Side-chain swaps in a nanobody against a nitrogen-responsive regulatory protein

The target was a nitrogen-responsive regulatory protein from Bacillota, or possibly one domain of it: MKINDELFDYFKQAGTIKHYQKNDIIYMQDDHADELCLVLKGRVRVYHITKNGDEINYDVLDKGRIFGESSLYENAYRPTTVSAINDVEIITCHLEDLYPYLSSSLDLTITLLKMFNDNCNHLTQLLKWAQTYDRFEKVAAFLYELSATNNIEKNLLFGDIPYTHQEIADSLAISRVTVTKVLNQFKDEGLISIEYGHIKVLKRDKLYEQYLSTLV

The starting nanobody, numbered sequentially like the target: QVQLQESGGGLVQAGGSLRLSCAASGRTDSVNAMGWFRQAPGKEREFVAAVNLKRDITYNADSVKGRFTISRDNAKNTVSLQMNSLKPEDTAVYYCAAGQILSPRAERYDYWGQGTQVTVSS

A model of the two together, with the target as the first chain:
């Protein structure tokens, strides 16, 4: 039995499926935090809004990722804002409704802990790139890692990256203008081809070479 | 040193509409967010909607999503709350608030209006 399938079943029993359209806010920074969230479909963006209305991006989460873990802390408020990038389905679950399942299943509890650890590892990688990689190295590493994924559920082939320039920028916390310049250079070098909302990696080994000397 | 002037409250039948307005005056250069909170008798003050005045980013409470729309009027530092499909449960005193950052938490707002009564009859 797949551990992820079992987790999905428990979330469905304990929670509520909610639907969001592009740009809908799922929750706002400073909201009361009492629900854990699981992405079923689409992508969400994690960010905060400054007093000037600038959005500072932290992460992009897709199917199978969890968020809203601040709700584990009593009387917590959301530290970030989460919005739908496209058409999104999530399961929201009050933690009180999830706890009985966790207490009765060690396997479910371990699976959830692994999912939180995956979030920590993902953020650690983003932090390492932010501190060590330049803009070319960040984009190359991002494309290289995504191009290795066979995403049958998204009906994508190896080398297919179903991201817009803005979504790449949000994922790497750099400007869209910077991403577009880097992607155009990689296109001119024959490393990738670019279509709206879709990038194809043509030479994975050449992308790897862009950041190999800085590899952390 | 920021003054908030509310207008537009009143009595309306269920299913009706009402438009609230709030104008900020005084030293408004530090006002970056404005919003609406409401308080029904015997209940805690609750968030309704807010907007970031620099970028027109809006946020609505779930209880009013799809029915209420906050918008910035033509004048800077003026906001309106369009309330459609009003229910008796929307009956409350509605307070305009202003502060530094867009938030659903009342504690983040430094300036408050006197409130305007909205009454929705069956």

All structures and outcomes here were computed rather than measured, so real binding may differ.

1. For this binder, S103G in CDR3 was predicted to hinder binding severely. The serine had hydrogen-bonded to target D30, and the variant could not be placed reliably on the target. Glycine has no hydroxyl and loosens the backbone, either of which may have mattered.

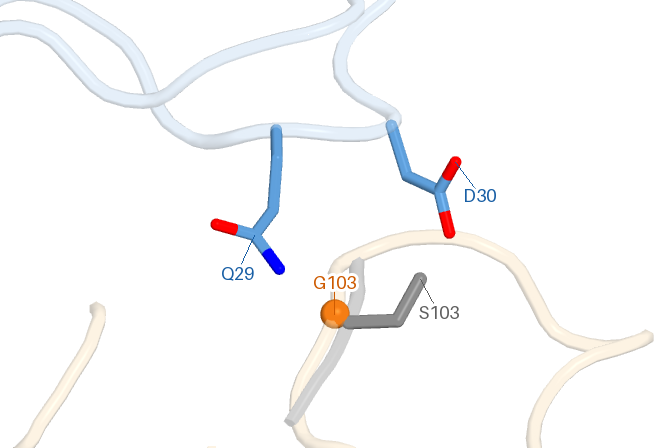
S103G near target Q29 and D30, overlaid on the earlier pose, with the old side chain gray, the new one orange and target residues blue. These views use one predicted model apiece and draw its polar contacts as dashes; the description keeps to bonds found in a majority of the models.

2. N32F in CDR1 was likely an improvement in predicted binding. The asparagine had only grazed target K51, whereas the phenylalanine packed against it, plausibly using the lysine's long hydrocarbon stem. This variant became the running best.

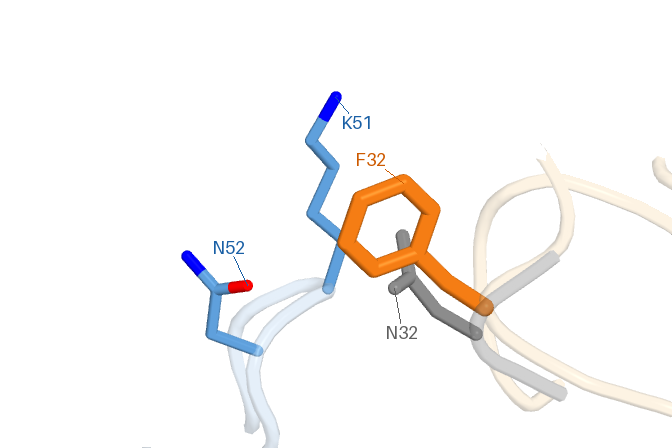
N32F beside target K51 and N52.

3. N52H in CDR2 came out as affinity-neutral in the prediction. Histidine kept the asparagine's hydrogen bond to the target K51 backbone, added another to the G53 backbone and packed on target N52 and G53. Binder K54 meanwhile lost its contact with target N52, perhaps offsetting the gain. The swap was not kept.

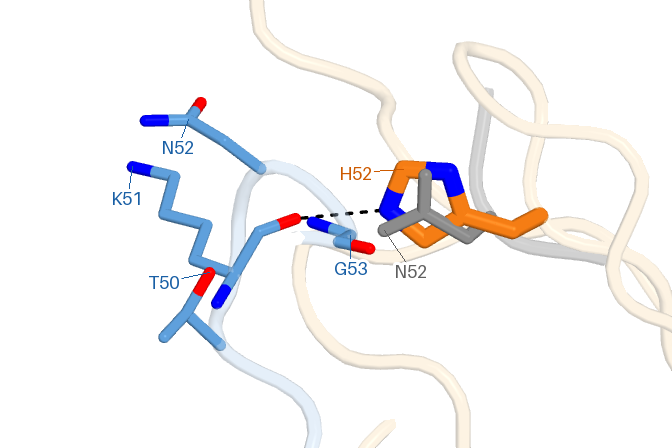
N52H with target T50, K51, N52 and G53.

4. According to the structural model, I57H in CDR2 greatly decreased binding. The isoleucine had rested on target I49 and G53, and with the more polar histidine no dependable pose emerged. Losing a hydrophobic contact may have been costly in these surroundings.

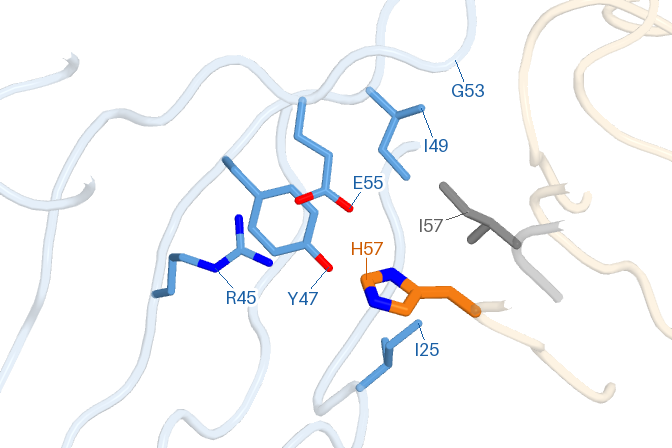
I57H among target I25, R45, Y47, I49, G53 and E55.

5. In the modelled complex, Y59F in CDR2 was an affinity-reducing change. The tyrosine had packed on target I25, M28 and D31 and hydrogen-bonded to D31. The variant bound in a different pose, with F59 against target Y99 and P100, suggesting that the hydroxyl had helped hold this design in place. The running best still carried only N32F.

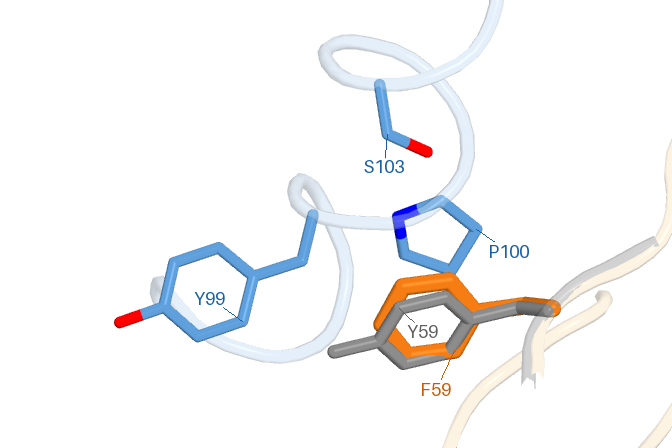
Y59F near target Y99, P100 and S103, with the old binder overlaid on the new pose.

6. For this binder, K54T in CDR2 together with P104H and R105L in CDR3 was predicted to hinder binding badly. Binder K54 had touched target N52, P104 had packed on target D30 and D31, and R105 had lain against target Y77 and D30, forming a salt bridge with the latter. No credible complex formed. Leucine could not replace that charge pairing, but the loss could not be assigned to any one swap.

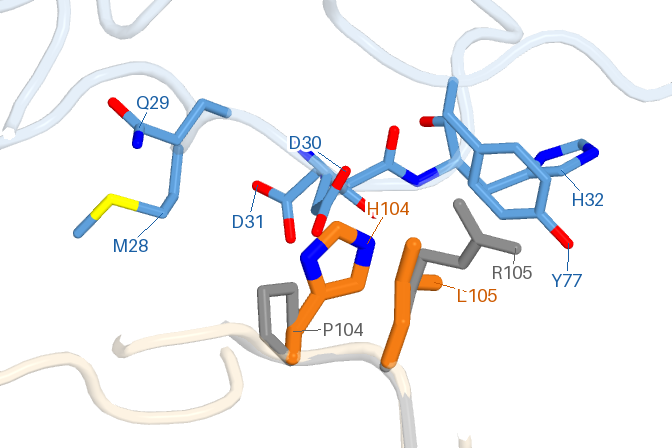
P104H and R105L overlaid on the earlier pose, near target M28, Q29, D30, D31, H32 and Y77.

7. P104L alone was likely a major setback for predicted binding. The proline's compact ring had sat against target D30 and D31, and the leucine variant found no reliable pose. Proline restrains the backbone, so it may have shaped CDR3 to present its neighbors, S103 and R105, to target D30.

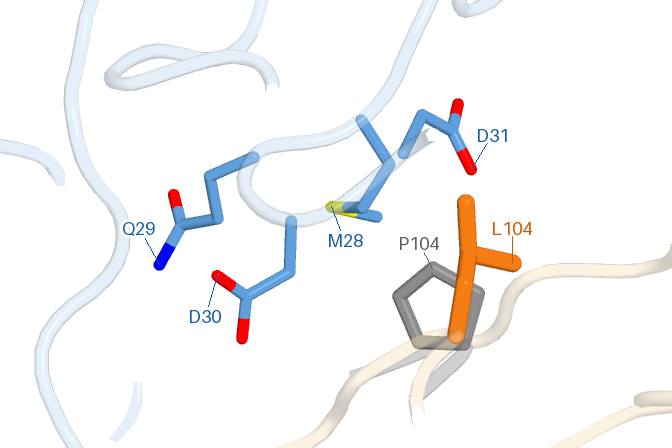
P104L overlaid on the earlier pose, beside target M28, Q29, D30 and D31.

8. The CDR2 combination of N52H, R55K and I57H was predicted to be affinity-enhancing. H52 again hydrogen-bonded to the backbone of target K51 and G53, and K55 preserved the arginine's packing on target G53 and salt bridge with D54. H57 kept the isoleucine's contacts with target I49 and G53, reached E55 and added a hydrogen bond to the G53 backbone. Elsewhere, binder F32 gained packing on target N52 and binder Q100 on target K51, while binder K54 and Y59 stopped packing on target N52 and D31, respectively. Separately, N52H had been neutral and I57H very harmful, so the swaps appeared to depend on one another, and none could take the credit alone. All three joined N32F in the running best.

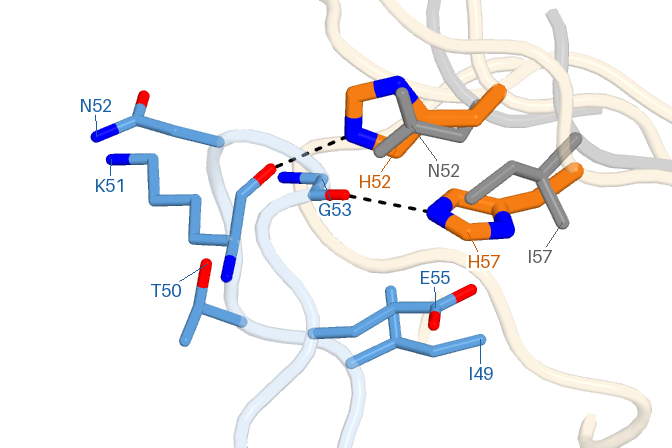
N52H and I57H with target I49, T50, K51, N52, G53 and E55.

9. According to the structural model, P104I sharply decreased binding. In the running best, the proline packed on target M28 as well as D30 and D31. Isoleucine left the binder without a convincing pose, suggesting that a hydrophobic side chain could not stand in for the ring.

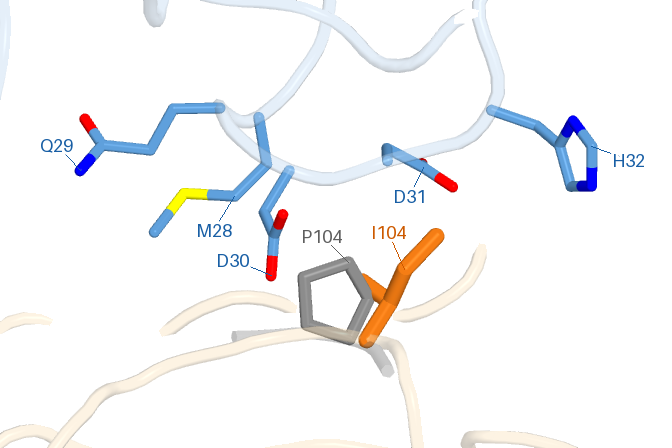
P104I overlaid on the earlier pose, near target M28, Q29, D30, D31 and H32.

10. In the modelled complex, K55L was a strongly affinity-reducing change. The lysine had packed on target G53 and formed a salt bridge with D54, and without it the binder's placement became uncertain. Arginine and lysine had both made that bridge, so positive charge was probably what leucine lacked.

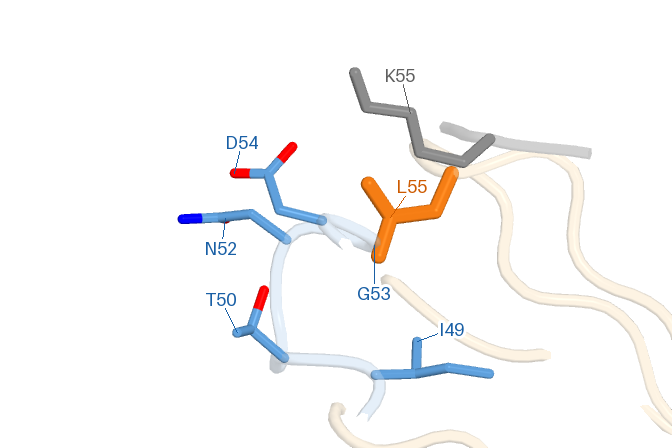
K55L overlaid on the earlier pose, beside target I49, T50, N52, G53 and D54.

11. For this binder, with its revised CDR2, S103G was predicted to hinder binding greatly. The serine had both packed on and hydrogen-bonded to target D30, whereas glycine made no consistent contact with the target. The changes elsewhere had apparently not made this small polar residue dispensable.

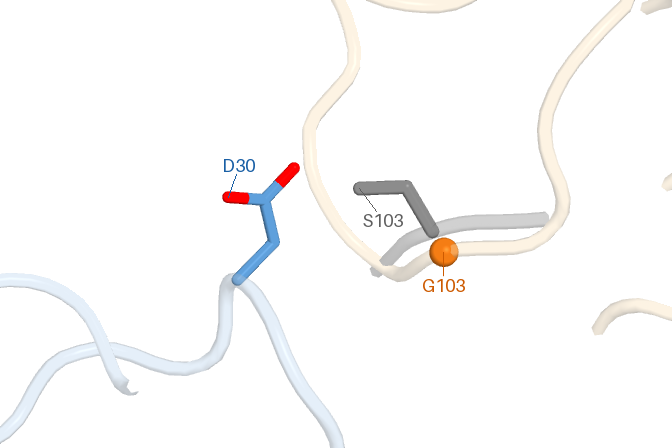
S103G beside target D30.

12. Y59F, tried on the present running best, was likely an improvement in predicted binding. Phenylalanine gave up the hydrogen bond to target D31 but stayed on I25 and M28 and added packing on Q29 and I49, a largely hydrophobic patch suited to a bare aromatic ring. The same swap had hurt in variant 5; perhaps the revised CDR2 now held the pose without the hydroxyl. This variant became the running best.

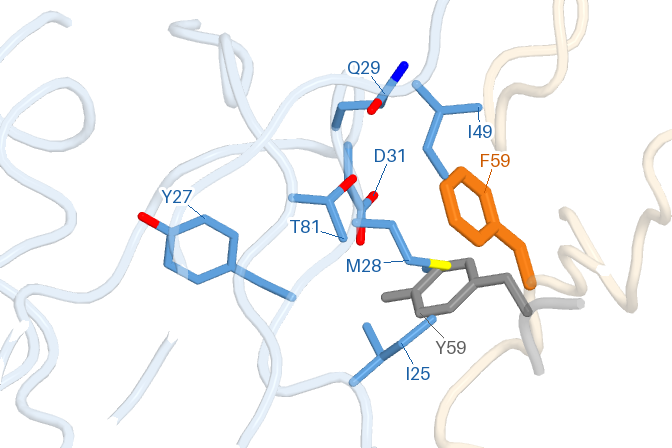
Y59F among target I25, Y27, M28, Q29, D31, I49 and T81.

13. P104L, retested with F59 present, came out as strongly affinity-reducing in the prediction. The proline had still packed on target M28, D30 and D31, and leucine again gave no trustworthy pose. Unlike the swap at position 59, this one fared no better in new surroundings.

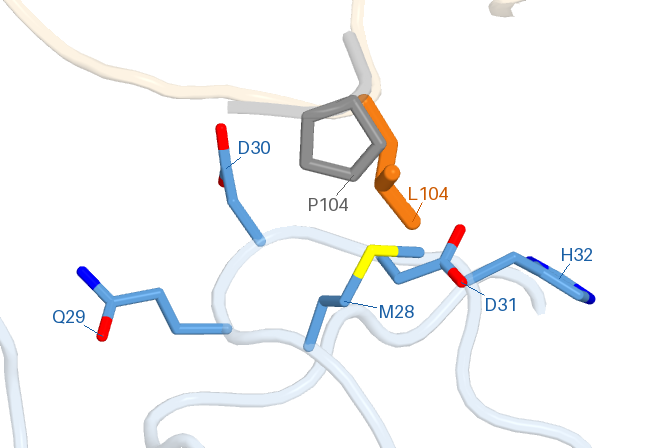
P104L overlaid on the earlier pose, near target M28, Q29, D30, D31 and H32.

14. According to the structural model, F32Q left binding about the same. The phenylalanine had packed on target K51 and N52, which glutamine merely brushed. The contacts did not explain why this cost so little after the gain in variant 2. The running best kept F32.

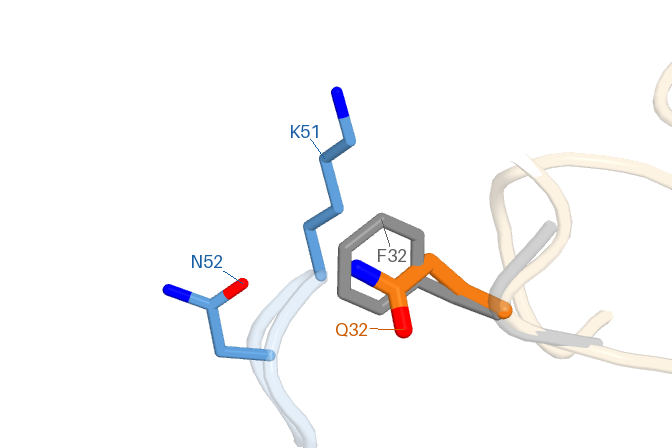
F32Q beside target K51 and N52.

15. In the modelled complex, P104E was a strongly affinity-reducing change. The proline's packing on target M28, D30 and D31 gave way to no settled pose. A negative charge beside two aspartates may have been repelled, but uncharged replacements had fared badly too, pointing to loss of the proline itself as the shared cause.

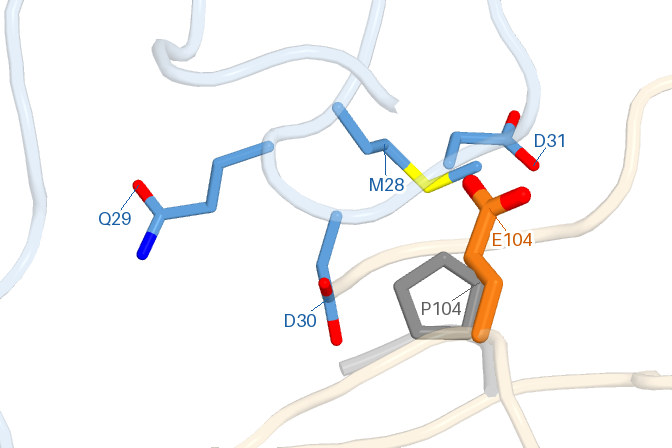
P104E overlaid on the earlier pose, beside target M28, Q29, D30 and D31.

The best design overall was variant 12, carrying N32F, N52H, R55K, I57H and Y59F. It was predicted to bind far better than the starting nanobody, although its modelled interface was only moderately certain.

Its sequence: QVQLQESGGGLVQAGGSLRLSCAASGRTDSVFAMGWFRQAPGKEREFVAAVHLKKDHTFNADSVKGRFTISRDNAKNTVSLQMNSLKPEDTAVYYCAAGQILSPRAERYDYWGQGTQVTVSS

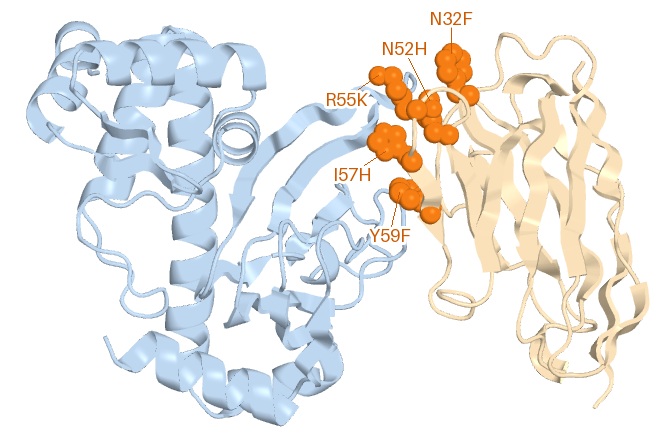
The whole final complex, with the target pale blue, the binder pale orange and the side chains that differ from the start as orange spheres.

Against this target, the predictions favored a CDR3 fitted around the acidic D30: serine at 103 for a hydrogen bond, proline at 104 for close packing, and arginines at 105 and 108 for salt bridges, though neither arginine was tested alone. In CDR2, they favored a positive charge at 55 facing target D54, and histidines at 52 and 57 bonding to the target backbone at K51 and G53, introduced together with K55. With those in place, phenylalanine at 59 suited the patch around target I25, M28 and I49. Position 32 was more forgiving, accepting phenylalanine or glutamine in the final design.

The predictions argued against glycine at 103, replacing P104, removing the charge at 55, and introducing H57 or F59 without the accompanying CDR2 swaps.